# Mutating a minibinder against sporulation protein YabP

The target is sporulation protein YabP from an Oscillospiraceae bacterium, or possibly one domain of it. The site consists of strands and adjoining loops, offering both exposed backbone and nonpolar side chains.

Target sequence: MANEANRNHLHELRLENREKLTVNSVQEVESFDENTVALLTDQGLLVIRGENLQLKSLSPEGGQVCVNGVIHSIDYEEARKAGGFLKRLFG

Starting minibinder, 89 residues: SLLYLIIEFLKEKNIAYFAREIEDGIFRLKIFHKGNVFEADISEATQKLYAELARSGKDSRPFEVDYAGVDDLEEVVEAFREYIEENSQ

Predicted complex (target, then binder):
Amino acid sequence: MANEANRNHLHELRLENREKLTVNSVQEVESFDENTVALLTDQGLLVIRGENLQLKSLSPEGGQVCVNGVIHSIDYEEARKAGGFLKRLFG
Amino acid sequence: SLLYLIIEFLKEKNIAYFAREIEDGIFRLKIFHKGNVFEADISEATQKLYAELARSGKDSRPFEVDYAGVDDLEEVVEAFREYIEENSQ
Repeated sequence: MANEANRNHLHELRLENREKLTVNSVQEVESFDENTVALLTDQGLLVIRGENLQLKSLSPEGGQVCVNGVIHSIDYEEARKAGGFLKRLFG
Repeated sequence: SLLYLIIEFLKEKNIAYFAREIEDGIFRLKIFHKGNVFEADISEATQKLYAELARSGKDSRPFEVDYAGVDDLEEVVEAFREYIEENSQ
């Protein structure tokens, strides 16, 4: 009973060889450059750090994106005051 | 469709982008090229494309086209490509 809504709205990551990350349920791209990608997802802000990062949509209708490159870290940031969080993360 | 053709252009040039449907038949693309961010809206129902440089906001003209009467959509894609390149300098 309690997990049925989660099944219908699953947020998933698929990481292959630390080179290809597929992310669904992306609402917006907060920032992008070759070293950092910040994605707003249904489960919070997802921050990917690495080298030579590239970004493309896999499904315009579904919010699915692909991040390619050399991936060093994948971090979720939880709900805090949005201004404070972003300032700390991006300087 | 114009959306498909633009996405193919972006993929071919290995230009980073994010696309999503913001309303039924209206798509928004965020395009990242050479440190610049462009936002483009495509309405399939009215066959209009509007795009602008999101970070600068003030110093560039938006790109606007009504493509309903255009026989060759590749002409629109070429004009859009030129806009992106000119405003990424």

All structures and binding effects described here are computed predictions, not experimental observations.

In the starting design, the binder's first strand pairs with the target backbone at Leu55 and Ser57 and continues to the loop at target Pro60. Its second strand reaches target Glu28, Val29, Phe32 and Pro60. Each variant is made from, and compared with, the best design so far, called the parent.

## 1. Phe18Trp

What does Phe18Trp do in the binder's first strand?

Prediction: The mutation brings a large predicted loss. Binder Phe18 nestles among target Val26, Gln27, Glu28, Val29 and Val65, whereas the tryptophan variant cannot be placed reliably. The double ring may be too bulky for this space.

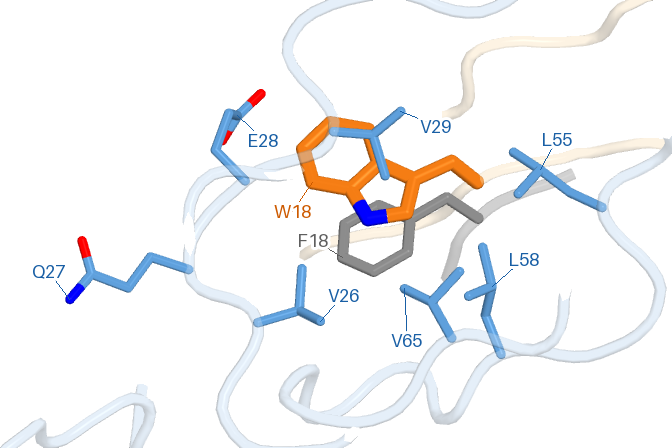
Phe18Trp near target Val26, Val29 and Val65, with the old side chain gray, the new one orange and target residues blue. Each close-up shows one of several predicted models, with close polar atoms joined by dashes; the discussion ignores those that don't recur across predictions.

## 2. Phe32Leu

How does Phe32Leu, in the binder's second strand, fare?

Prediction: It is strongly disfavored by the calculation. The binder's ring rests against target Val29 and the target's own Phe32, and with leucine no dependable complex emerges. Leucine is also nonpolar, so the ring's shape or reach probably matters.

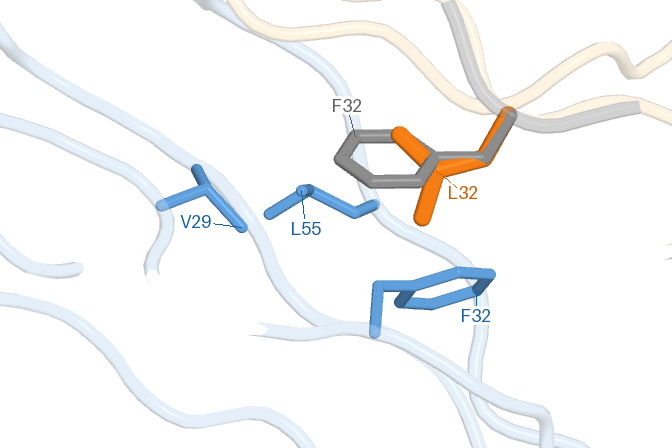
Binder Phe32Leu laid onto the parent's pose, with target Val29, Phe32 and Leu55.

## 3. Ala19Val

What follows when Ala19Val adds a branched side chain to the first strand?

Prediction: The variant comes out far behind in the prediction. Binder Ala19 touches target Pro60 and hydrogen bonds through its backbone to target Ser57. With valine, the binder's placement becomes uncertain, and these contacts do not explain why.

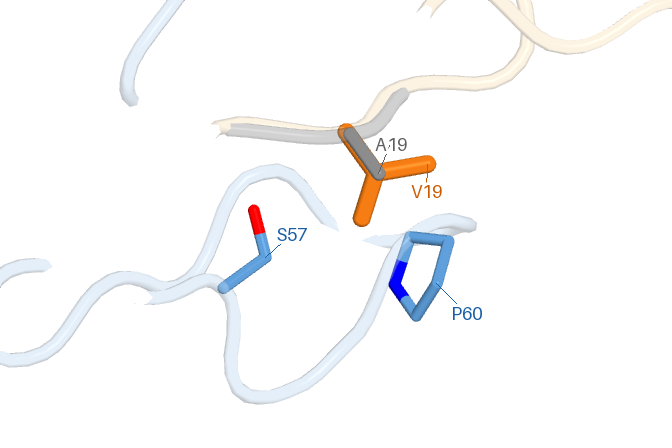
Ala19Val laid onto the parent's pose, with target Ser57 and Pro60.

## 4. Phe32Tyr

What is the effect of Phe32Tyr, which adds a hydroxyl to the binder's ring?

Prediction: The predicted effect is strongly negative. The parent's contact with target Val29 and Phe32 gives way to an ill-defined complex. A hydroxyl may crowd this nonpolar patch or lack a hydrogen-bond partner there.

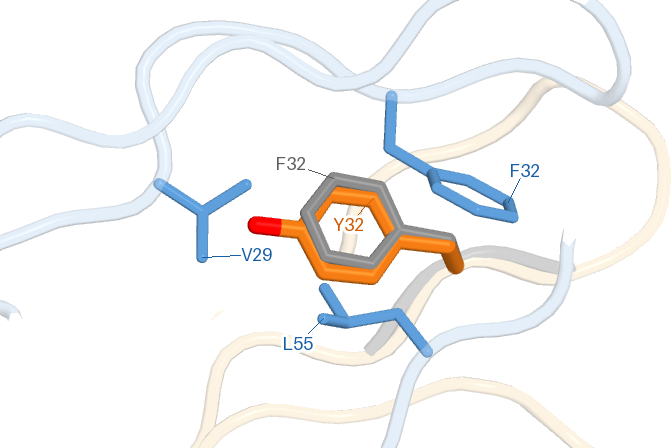
Binder Phe32Tyr superimposed on the parent's pose, with target Val29, Phe32 and Leu55.

## 5. Phe18Val

How does the smaller side chain of Phe18Val compare?

Prediction: It is predicted to be highly deleterious. No trustworthy binding arrangement remains. Valine is probably too short to span the surface that phenylalanine covers between target Val26, Val29 and Val65.

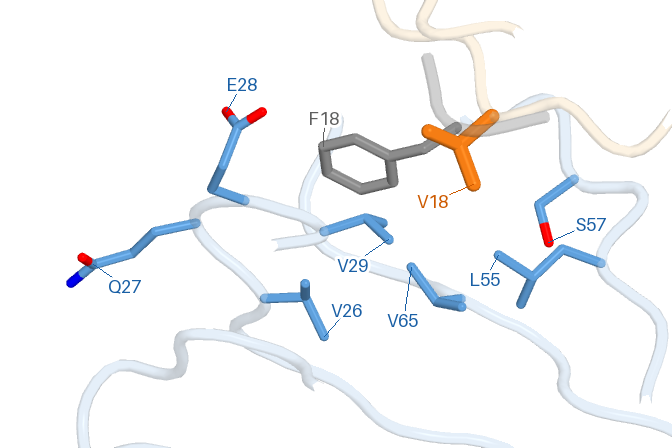
Phe18Val beside target Val26, Gln27, Glu28, Val29 and Val65.

## 6. Ala16Asn

What happens when Ala16Asn places an amide in the first strand?

Prediction: The variant comes out ahead in the prediction and becomes the parent. Binder Asn16 keeps alanine's contacts with target Phe32 and Leu55, reaches Gln54 and hydrogen bonds to the Leu55 backbone. Binder Asn14, in a nearby loop, also gains a hydrogen bond to target Lys56. The short amide plausibly fastens this end of the paired strands.

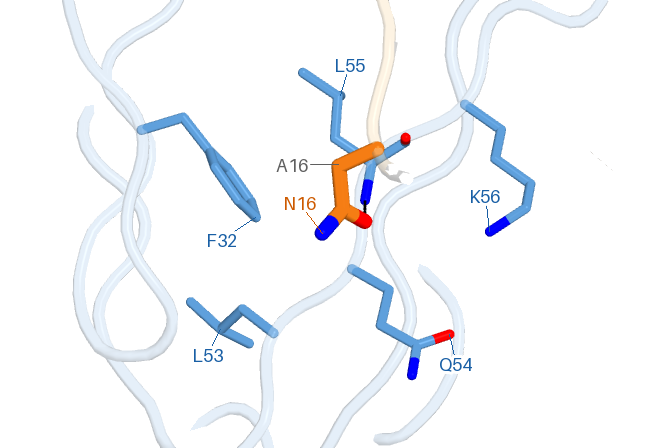
Ala16Asn with target Phe32, Gln54, Leu55 and Lys56.

## 7. Arg20Gln

What does Arg20Gln change by removing a charge from the first strand?

Prediction: The result is a predicted loss. Binder Arg20 hydrogen bonds to the backbone of target Gln27, while glutamine only grazes target Leu58, Ser59, Gly62 and Gly63.

The binder shifts: its Phe18 trades target Val26 and Glu28 for Ser57 and Ser59, and its Tyr17 loses a hydrogen bond to the Ser57 backbone. A new bond from binder Asn16 to target Lys56 apparently does not compensate. Arginine's reach may help keep the strand aligned.

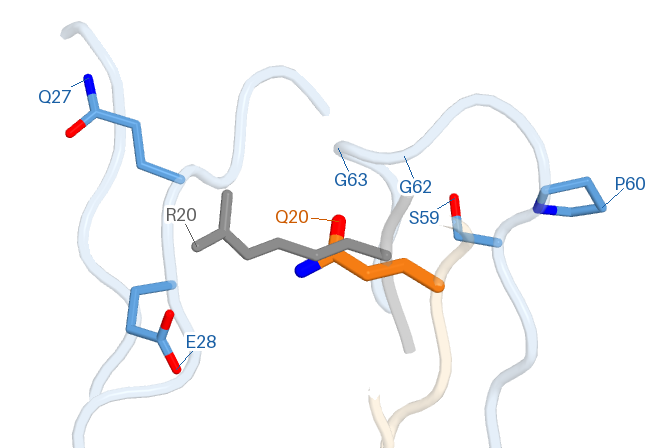
Arg20Gln with target Gln27, Glu28, Ser59, Gly62 and Gly63.

## 8. Ala19Val

How does Ala19Val fare in a parent carrying Asn16?

Prediction: Here the predicted effect is positive, and Val19 is carried forward. Like alanine, it meets target Pro60 and bonds through its backbone to target Ser57. Valine's preference for strands, or a snugger fit against proline, may help. Variant 3 differs from this one only at position 16, so the benefit appears to depend on Asn16.

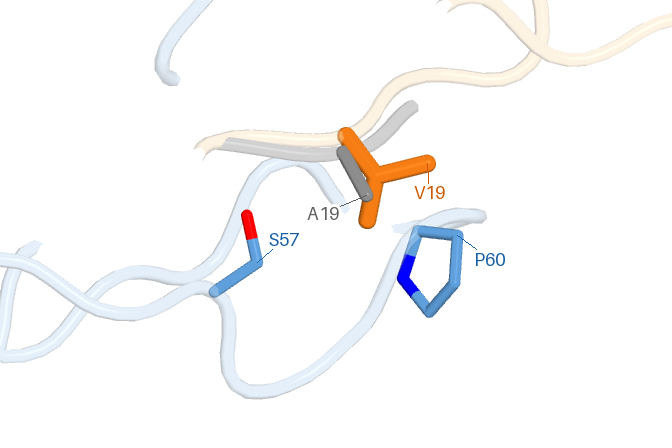
Ala19Val beside target Ser57 and Pro60.

## 9. Asn16Met

What comes of Asn16Met, which exchanges the amide for a longer, nonpolar chain?

Prediction: A large predicted loss follows. Binder Asn16 lies against target Phe32 and Gln54 and bonds to the Leu55 backbone, but the methionine variant has no clear placement. Methionine cannot donate that side-chain hydrogen bond, which is a likely cause.

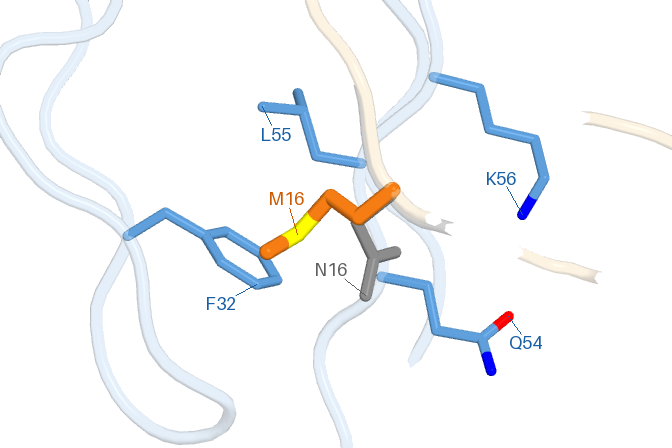
Asn16Met laid onto the parent's pose, with target Phe32, Gln54, Leu55 and Lys56.

## 10. Phe18Tyr

What does the added hydroxyl of Phe18Tyr do?

Prediction: The mutation is predicted to be beneficial, and this variant is the new parent. The ring stays against target Val26, Val29 and Val65, though no longer Gln27 and Glu28, and the hydroxyl hydrogen bonds to the backbones of target Val26 and Gly63. Binder Glu21 also gains a backbone bond with target Glu61. Unlike tryptophan or valine, tyrosine seems to preserve the ring's fit while reaching polar partners at the edge of the patch.

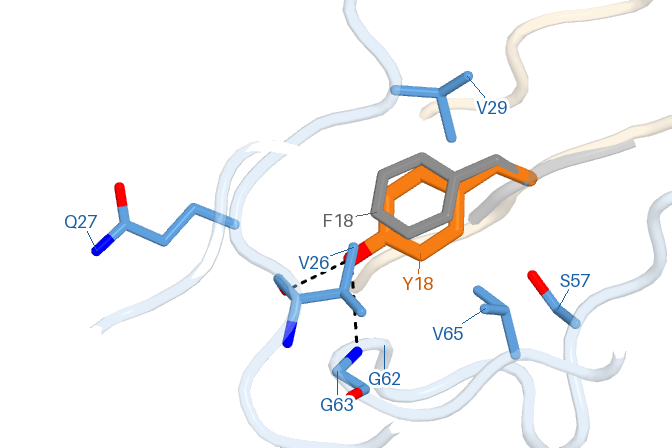
Phe18Tyr with target Val26, Val29, Gly63 and Val65.

## 11. Phe27Tyr

How does the same substitution play out in the second strand, as Phe27Tyr?

Prediction: It is disfavored by the calculation. Either ring leans on target Pro60, and binder Asn14 gains a hydrogen bond to target Gln54, so the contacts do not account for the loss. This hydroxyl makes no hydrogen bond to the target.

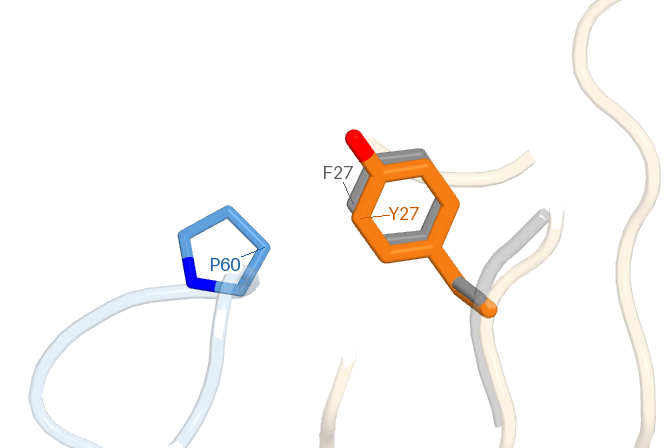
Phe27Tyr beside target Pro60.

## 12. Glu21Gln

What happens when Glu21Gln neutralizes a first-strand side chain?

Prediction: The mutation is predicted to be about neutral, and the parent keeps Glu21. Both residues bond to target Pro60 and Glu61 backbone to backbone, which may explain why the charge matters little.

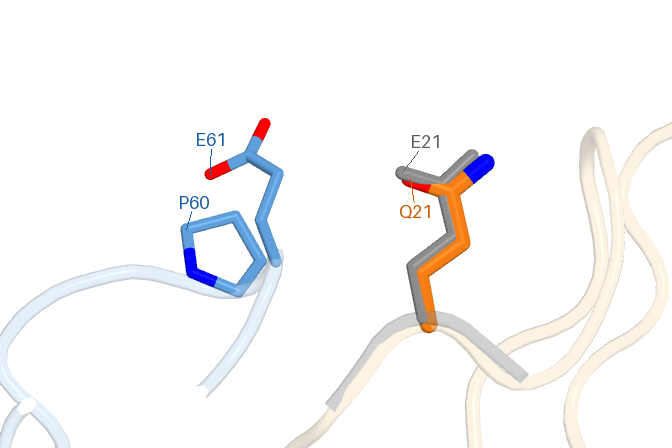
Glu21Gln with target Pro60 and Glu61.

## 13. Ile42Val

What is the effect of Ile42Val in the binder's third strand?

Prediction: The variant comes out roughly level in the prediction and is not adopted. Neither residue is in sustained contact with the target, and the fold presumably tolerates the smaller side chain.

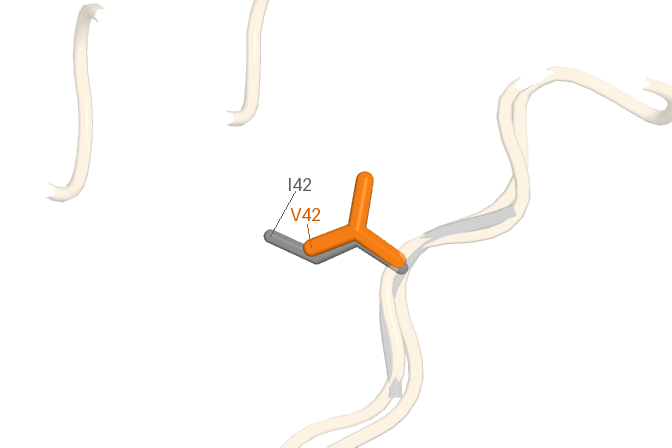
Ile42Val, with no target residue near enough to be drawn.

## 14. Val19Ala

With Tyr18 in place, what does the reversal Val19Ala do?

Prediction: The predicted effect is negative, so Val19 stays. Alanine touches target Leu58 instead of Pro60 and pairs with the backbones of Ser57 and Ser59. Binder Ile7, Asn16 and Tyr18 gain contacts with target Leu58, Lys56 and Ser57, respectively.

However, binder Tyr18 loses its hydrogen bond and packing with target Val26, and binder Glu21 loses its backbone bond with target Glu61. Valine may hold the strand where these neighbors fit best.

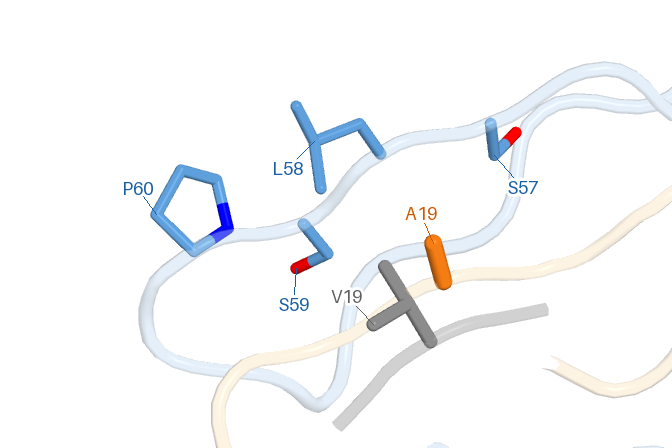
Val19Ala with target Ser57, Leu58, Ser59 and Pro60.

## 15. Val19His

How does a polar ring at that position, Val19His, compare?

Prediction: It is heavily disfavored by the calculation. Histidine keeps valine's contacts with target Ser57 and Pro60 and adds a side-chain hydrogen bond to Ser57. Yet the bonds from binder Tyr18 to target Gly63 and from binder Glu21 to target Glu61 disappear. The larger ring may disturb the fit along this target loop.

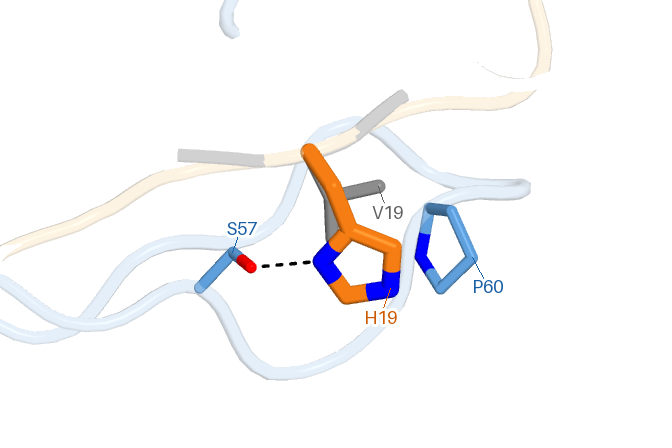
Val19His near target Ser57 and Pro60, with the parent laid onto the variant's pose.

## 16. Tyr17Leu

What does Tyr17Leu do within the paired strand?

Prediction: The variant falls far behind in the prediction. Binder Tyr17 pairs with the backbones of target Leu55 and Ser57 and lies across Lys56 and Ser57. Leucine could in principle make the same backbone bonds, yet it gives no convincing complex, suggesting that the tyrosine side chain supports the pairing.

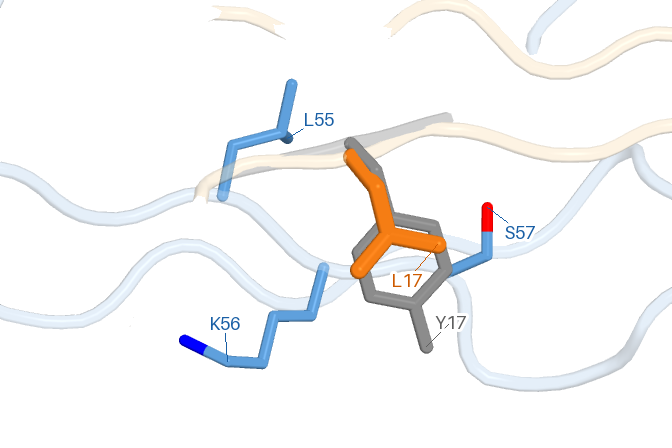
Tyr17Leu superimposed on the parent's pose, with target Leu55, Lys56 and Ser57.

## 17. Asn16Arg

What results when Asn16Arg introduces a long, positive side chain?

Prediction: The predicted loss is large, and Asn16 stays. Asparagine fits against target Phe32, Gln54 and Leu55 and bonds to the Leu55 backbone, while the arginine variant cannot be positioned with any certainty. Like methionine, arginine may be too long to reproduce this close fit.

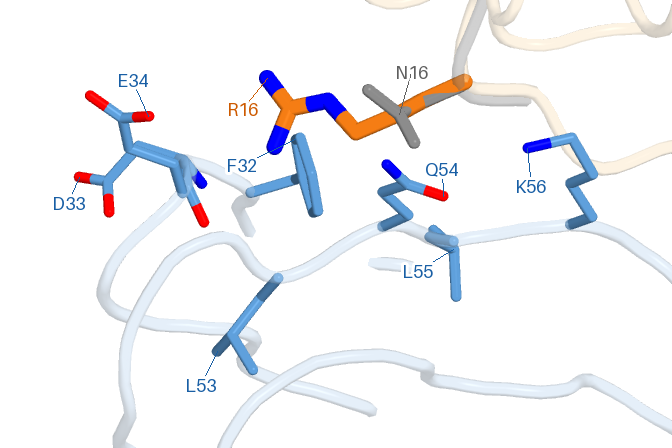
Asn16Arg laid onto the parent's pose, with target Phe32, Gln54, Leu55 and Lys56.

## The best design

The best design carries Ala16Asn/Phe18Tyr/Ala19Val, the combination reached in variant 10. It comes out far ahead of the start in the prediction, and its interface is modelled with confidence.

Final sequence: SLLYLIIEFLKEKNINYYVREIEDGIFRLKIFHKGNVFEADISEATQKLYAELARSGKDSRPFEVDYAGVDDLEEVVEAFREYIEENSQ

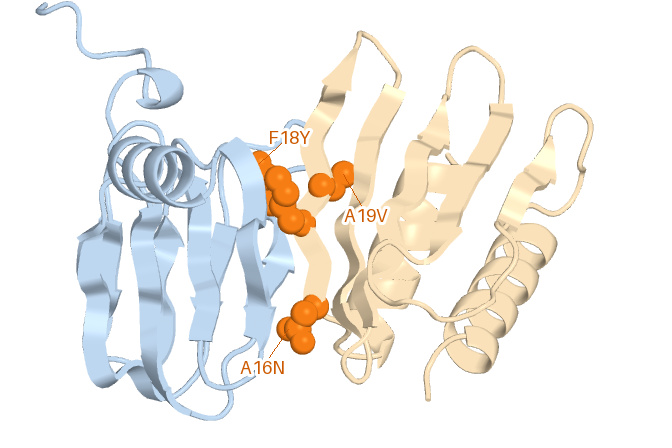
The whole final complex, with the target pale blue, the binder pale orange and the side chains that differ from the start as orange spheres.

## What YabP wants from a binder

The predictions favor a binder strand, positions 16 to 21, that pairs with the target backbone between Leu55 and Glu61. Position 16 does best with a short amide that bonds to target Leu55, and position 17 with tyrosine across target Lys56 and Ser57. At 18, tyrosine covers the target's valines while bonding to the backbones of Val26 and Gly63. At 19, compact, branched valine is favored against target Pro60 once Asn16 is present. Arginine is preferred to glutamine at 20, whereas 21 works through its backbone and accepts glutamate or glutamine.

On the second strand, the predictions favor phenylalanine at 27, against target Pro60, and at 32, against target Val29 and Phe32. In the final model, binder Arg20 and Lys30 form salt bridges with target Glu28, although no variant tests Lys30.

The calculations argue against long side chains at 16, leucine at 17 or 32, tryptophan or valine at 18, and histidine at 19. An added hydroxyl is favored at 18, where it finds backbone partners, and disfavored at 27 and 32, where the parent's rings meet nonpolar residues.